The site on this putative pterin-4-alpha-carbinolamine dehydratase from Amycolatopsis is a mostly helical surface where hydrophobic side chains lie among charged ones. A binder has to cover the greasy parts while giving any polar group it buries a substitute for water.

Target sequence: MPEALTDTDITRALGGLADWQGDAHRLSRTVRIPVQAHGSLIGRVQRDAAELSDHAQFERRAGELTFTVTTGCPGTVTGPDLWLAERIEAAIADLT

Starting nanobody (VHH): EVQLVESGGGLVQAGGSLRLSCVASGITDGLDYMAWYRQPPGNERDWVATIAFYYIMYADSVKGRFTVSRDNAKNTLYLQMNSLEPEDTATYYCWDLSRKIWGQGTLVTVSS

All structures and binding effects here come from computed models of the complex, not from measurement. Residues are numbered sequentially along each chain, without an antibody numbering scheme. Each variant is made from and compared with the reference, the best design so far.

## Variant 1: p.Leu97Lys

Leu97, in the binder's CDR3 loop, rests against target Leu17, Glu86 and Glu89. What happens when lysine takes its place?

Prediction: Computed binding goes down sharply, and the starting design remains the reference. No reliable pose emerges. Despite the nearby glutamates, a long, charged side chain may be hard to accommodate here.

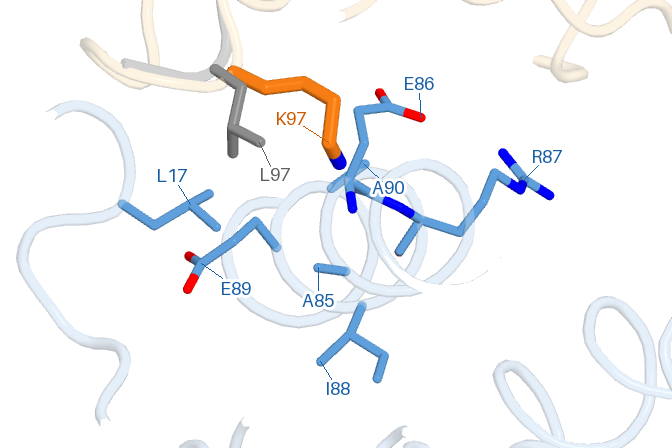
The p.Leu97Lys variant is laid onto the earlier pose, with the old side chain gray, the new one orange and target residues, including Leu17, Glu86 and Glu89, blue. These views use one predicted model apiece and draw its polar contacts as dashes; only those that persist from model to model count as bonds in the text.

## Variant 2: p.Met57Arg

Binder Met57, in CDR2, lies against target Trp83. How does arginine compare?

Prediction: Predicted binding is much weaker, and the complex cannot be modelled with confidence. Methionine's flexible, nonpolar chain probably fits against the tryptophan in a way that a larger, charged group cannot.

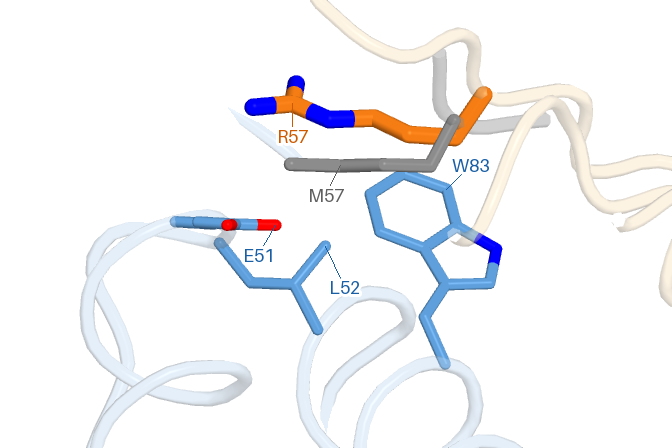
The p.Met57Arg mutation is shown with target Glu51, Leu52 and Trp83.

## Variant 3: p.Phe53Val

In CDR2, binder Phe53 contacts target Asp9, Arg12 and Ala13. What follows from changing it to valine?

Prediction: The mutation is predicted to weaken binding greatly, leaving no dependable pose. Valine is still hydrophobic, but it is probably too short to cover the stretch of helix that the ring reaches.

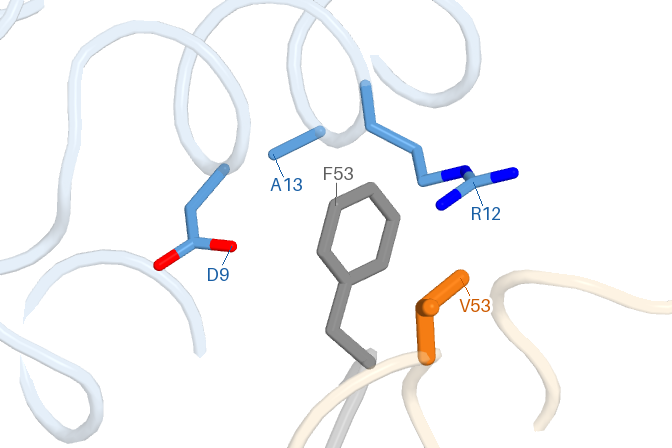
Target Asp9, Arg12 and Ala13 appear around p.Phe53Val.

## Variant 4: p.Thr50Gln

Binder Thr50, in CDR2, sits against target Trp83 and Glu86 and hydrogen-bonds to the glutamate. How does glutamine, also polar, fare?

Prediction: Predicted binding is reduced, and the binder's placement is uncertain. Glutamine can donate hydrogen bonds, but its extra length may put the donor in an unsuitable place.

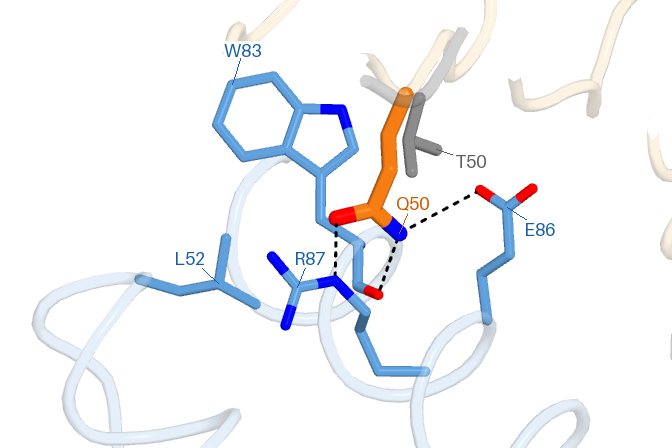
The p.Thr50Gln mutation is drawn with target Leu52, Trp83, Glu86 and Arg87.

## Variant 5: p.Tyr33His

Binder Tyr33, in CDR1, touches target Ala13, Gly16 and Leu17 and hydrogen-bonds to the Ala13 backbone. What does histidine do here?

Prediction: Computed binding goes up, and this variant becomes the reference. His33 contacts target Leu82 and Glu86 instead, hydrogen-bonding to the latter, while binder Asp32 gains a salt bridge to target Arg12. The binder gives up the Ala35 packing and Trp95 hydrogen bond with target Glu86, as well as the Ser98 bond to the backbone of target Gly16. A compact ring that both covers leucine and satisfies a carboxylate plausibly outweighs these losses.

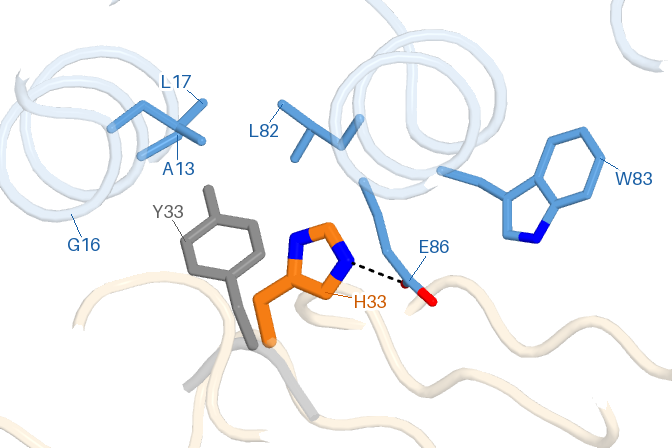
The view of p.Tyr33His includes target Ala13, Gly16, Leu17, Leu82 and Glu86.

## Variant 6: p.Tyr55Phe

The ring of binder Tyr55, in CDR2, lies over target Gly79 and Pro80. What is the effect of removing its hydroxyl?

Prediction: Predicted binding is stronger, so Phe55 joins His33 in the reference. The ring touches the same residues, and the contacts alone do not explain the gain. Possibly the hydroxyl costs some hydration at this nonpolar patch and offers nothing in return.

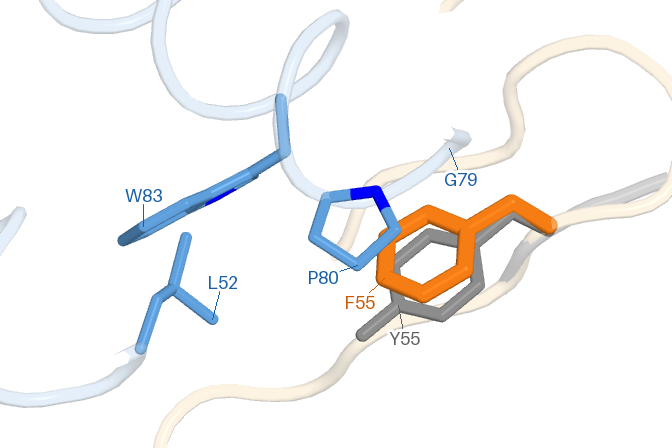
Target Leu52, Gly79, Pro80 and Trp83 are shown with p.Tyr55Phe.

## Variant 7: p.Phe53His

Binder Phe53 now meets target Arg12, Ala13 and Leu82. How does a different aromatic residue, histidine, perform?

Prediction: Computed binding drops steeply, with no trustworthy pose. Taken with the valine result, this suggests that the position needs both the breadth and the nonpolar face of phenylalanine.

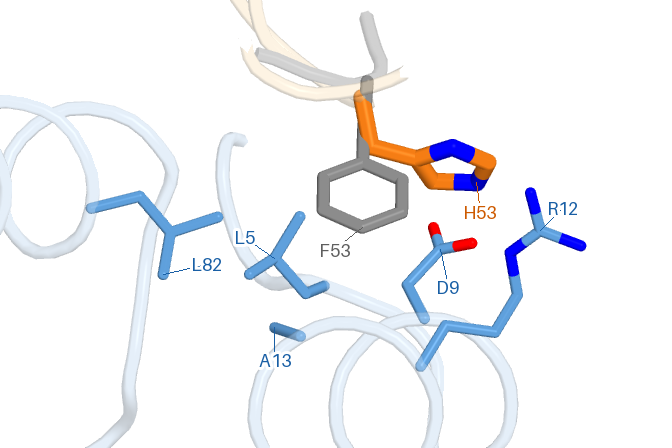
The p.Phe53His variant is laid onto the earlier pose near target Arg12, Ala13 and Leu82.

## Variant 8: p.Leu97Gly

Binder Leu97 still touches target Leu17, Glu86 and Glu89. What if glycine removes the side chain altogether?

Prediction: Predicted binding is greatly reduced, and no convincing complex forms in the model. Glycine leaves nothing to set against Glu86 and may also loosen CDR3.

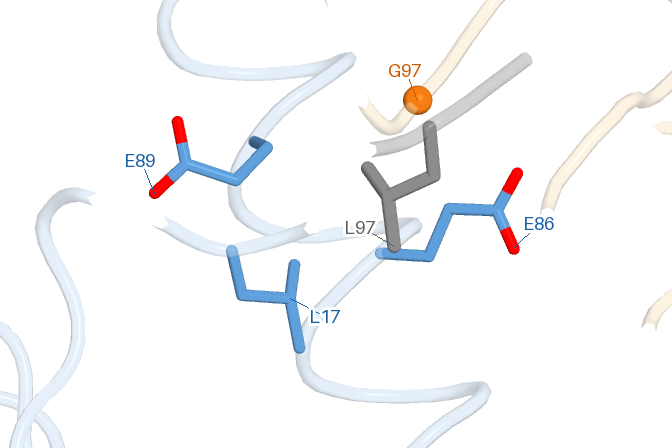
The p.Leu97Gly mutation appears beside target Leu17, Glu86 and Glu89.

## Variant 9: p.Thr50Ile

Binder Thr50 contacts target Trp83 and hydrogen-bonds to Glu86. What comes of isoleucine, which is similarly branched but nonpolar?

Prediction: This change is predicted to weaken binding severely, and the pose is unresolved. The likely cause is that it adds bulk while depriving Glu86 of a hydrogen-bond donor.

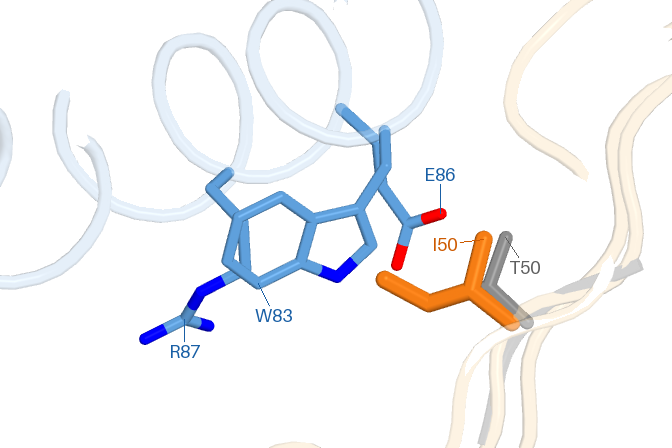
The p.Thr50Ile variant is laid onto the earlier pose with target Trp83, Glu86 and Arg87.

## Variant 10: p.Trp95Val

Binder Trp95, in CDR3, spans target Glu86, Glu89 and Ala90. How does the interface respond to valine?

Prediction: Predicted binding is far weaker, without a credible pose. The broad indole covers a turn of target helix, and valine presumably leaves much of that surface bare.

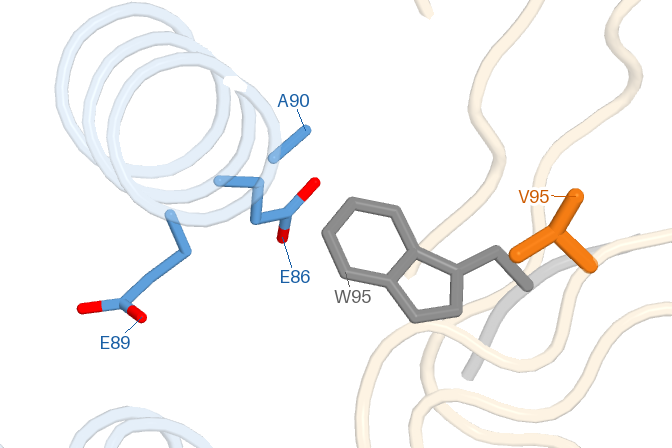
Target Glu86, Glu89 and Ala90 are drawn around p.Trp95Val.

## Variant 11: p.Leu97Val

Valine shortens binder Leu97, which reaches target Leu17, Glu86 and Glu89. Which way does computed binding move?

Prediction: Computed binding goes down. Val97 touches only Glu86, binder His33 loses contact with target Leu82, and binder Tyr37 no longer nestles against target Glu86. The smaller hydrocarbon seems to surrender packing without compensation.

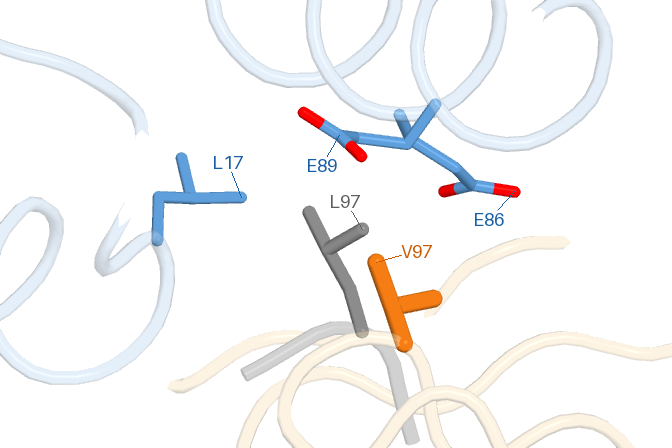
The p.Leu97Val mutation is shown with target Leu17, Glu86 and Glu89.

## Variant 12: p.Thr50Met

Binder Thr50 lies against target Trp83 and shares a hydrogen bond with Glu86. What does flexible methionine do in its place?

Prediction: Predicted binding is much reduced, and the binder finds no well-defined position. Glutamine, isoleucine and methionine are all larger than threonine, which points to a tight space. The two nonpolar replacements fare worst, so the hydroxyl probably matters too.

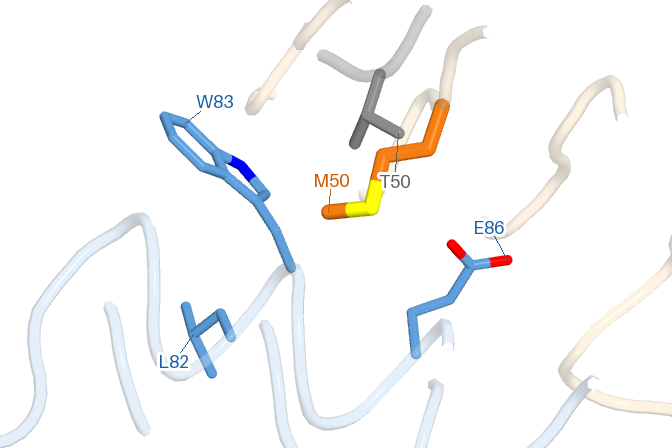
Target Leu82, Trp83 and Glu86 accompany p.Thr50Met.

## Variant 13: p.Tyr54Glu

Binder Tyr54, in CDR2, only grazes target Asp9. What is the result of introducing glutamate?

Prediction: Computed binding falls a long way. Glu54 has no consistent target partner, binder His33 loses its packing against target Glu86, and binder Tyr37 loses its hydrogen bond to target Arg87. Repulsion from Asp9 may add to the loss of the ring and shift the binder.

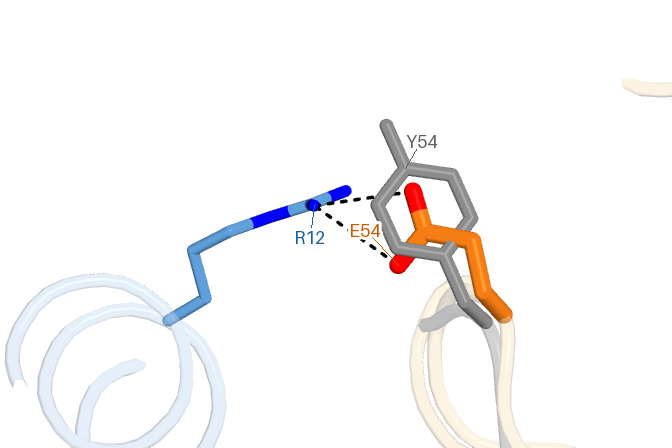
For p.Tyr54Glu, the old binder is laid onto the new pose, with target Arg12 drawn.

## Variant 14: p.Tyr54Leu

How does uncharged leucine compare with binder Tyr54 and its glancing contact with target Asp9?

Prediction: Predicted binding is weaker, though the drop is smaller than with glutamate. Leu54 makes no lasting contact, and binder His33 again loses its packing against target Glu86. Tyrosine's faint contact hardly explains this, so it may help to shape the loop.

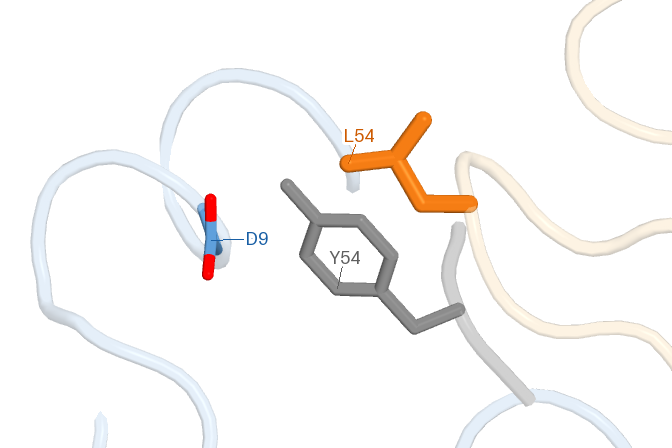
The p.Tyr54Leu mutation is shown near target Asp9.

## Variant 15: p.Leu97Thr

Threonine resembles valine in shape but carries a hydroxyl. What happens when it replaces binder Leu97 against target Leu17, Glu86 and Glu89?

Prediction: Predicted binding is improved, and Thr97 enters the reference alongside His33 and Phe55. Like valine, it touches only Glu86, and binder Tyr37 loses its packing there. However, binder His33 keeps target Leu82, and binder Ser98 regains its hydrogen bond to the backbone of target Gly16. A small polar group may suit these acidic surroundings and let the loop settle, although Thr97 itself shows no hydrogen bond to the target.

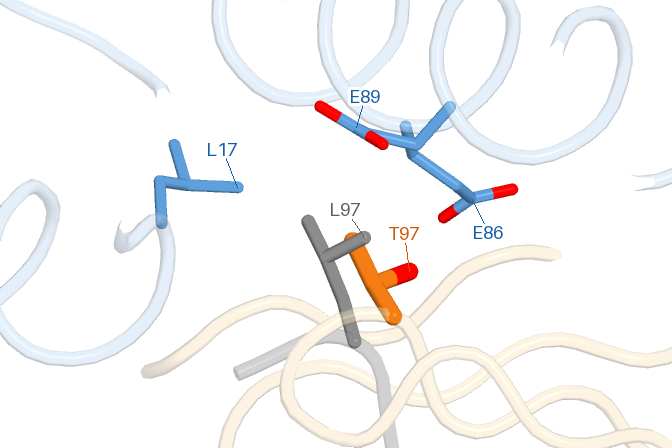
Target Leu17, Glu86 and Glu89 are drawn with p.Leu97Thr.

## Variant 16: p.Ala35Lys

Binder Ala35, in CDR1, just brushes target Glu86. What does a positively charged lysine bring?

Prediction: The mutation is predicted to weaken binding greatly, and no reliable pose remains. Other binder side chains already surround Glu86, so there is probably no room for lysine, however complementary its charge.

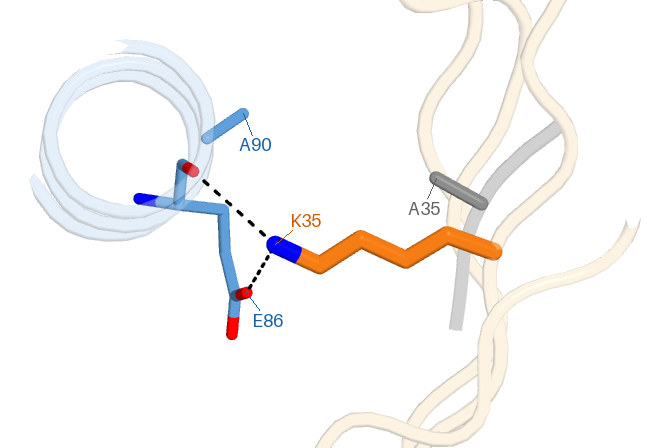
The p.Ala35Lys mutation appears with target Glu86 and Ala90.

## Variant 17: p.His33Asn

Binder His33 touches target Leu82 and Glu86 and hydrogen-bonds to the latter. How does asparagine, another donor, compare?

Prediction: Predicted binding is much weaker. Asn33 keeps its bond and contact with Glu86 but misses Leu82. Binder Thr50 lets go of target Glu86, and binder Phe55 of target Pro80. Salt bridges from binder Asp32 and Arg45 to target Arg12 and Asp94, respectively, do not compensate, nor does contact between binder Tyr37 and target Ala90. Histidine's ring therefore seems to matter along with its hydrogen bond.

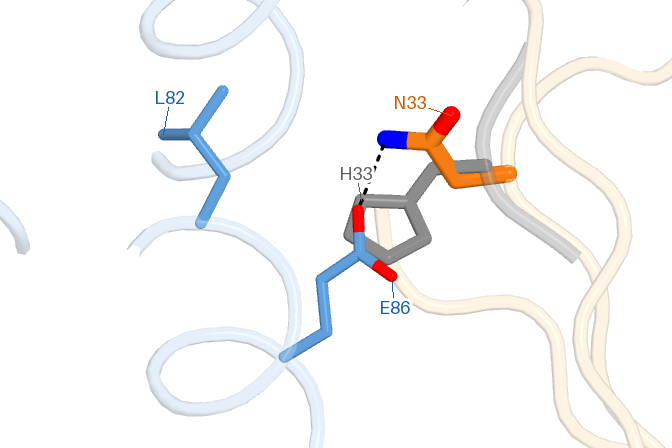
Target Leu82 and Glu86 are shown beside p.His33Asn.

## Variant 18: p.Ala52Leu

Binder Ala52, in CDR2, meets target Leu82. What is the effect of a larger hydrophobic residue, leucine?

Prediction: Computed binding goes down, and the reference stands. Leu52 still touches Leu82, but binder His33 leaves that residue and contacts target Ala13 and Gly16, while binder Ser98 loses its bond to the Gly16 backbone. The extra bulk probably displaces the histidine.

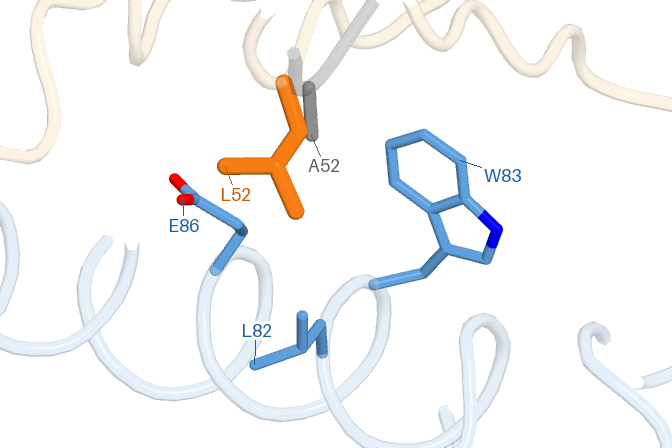
The p.Ala52Leu mutation is drawn with target Leu82, Trp83 and Glu86.

## What this target wants

The best design carries p.Tyr33His/p.Tyr55Phe/p.Leu97Thr. Its predicted binding is much stronger than that of the starting nanobody, although the interface is modelled with only moderate confidence.

Final sequence: EVQLVESGGGLVQAGGSLRLSCVASGITDGLDHMAWYRQPPGNERDWVATIAFYFIMYADSVKGRFTVSRDNAKNTLYLQMNSLEPEDTATYYCWDTSRKIWGQGTLVTVSS

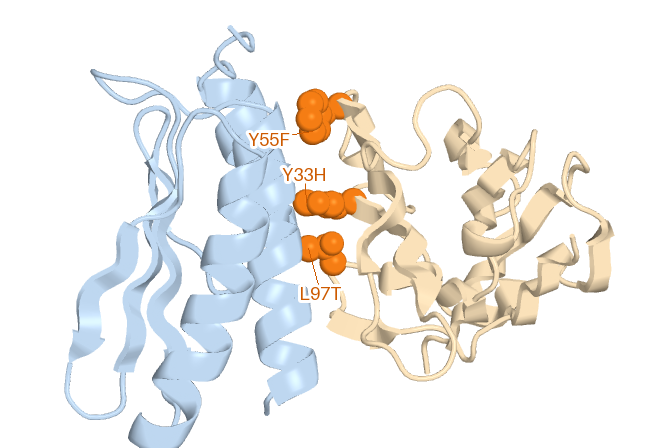
The whole final complex shows the target in pale blue and the binder in pale orange, with the side chains of p.Tyr33His/p.Tyr55Phe/p.Leu97Thr as orange spheres.

The predictions favor a binder that surrounds target Glu86 with well-fitted hydrogen-bond donors, here His33, Thr50 and framework Tyr37. Binder position 33 does best with a compact polar ring, 50 and 97 with threonine's small hydroxyl-bearing side chain, and 95 with a broad aromatic.

Around that center they favor nonpolar cover: binder Phe53 on target Arg12 and Ala13, Phe55 on Gly79 and Pro80, Met57 on Trp83, and a small Ala52 on Leu82. Binder Tyr54 is worth keeping despite its scant contact. Binder Trp47 also covers target Trp83 and Arg87, and binder Lys100 forms salt bridges with target Asp19 and Glu89, but these positions, like 37 and 98, are untested.

The models argue against new charges at binder positions 35, 54, 57 and 97, extra bulk at 35, 50 and 52, smaller side chains at 53 and 95, and glycine at 97. Near this target's glutamates, they favor a snug polar fit over simply adding an opposite charge.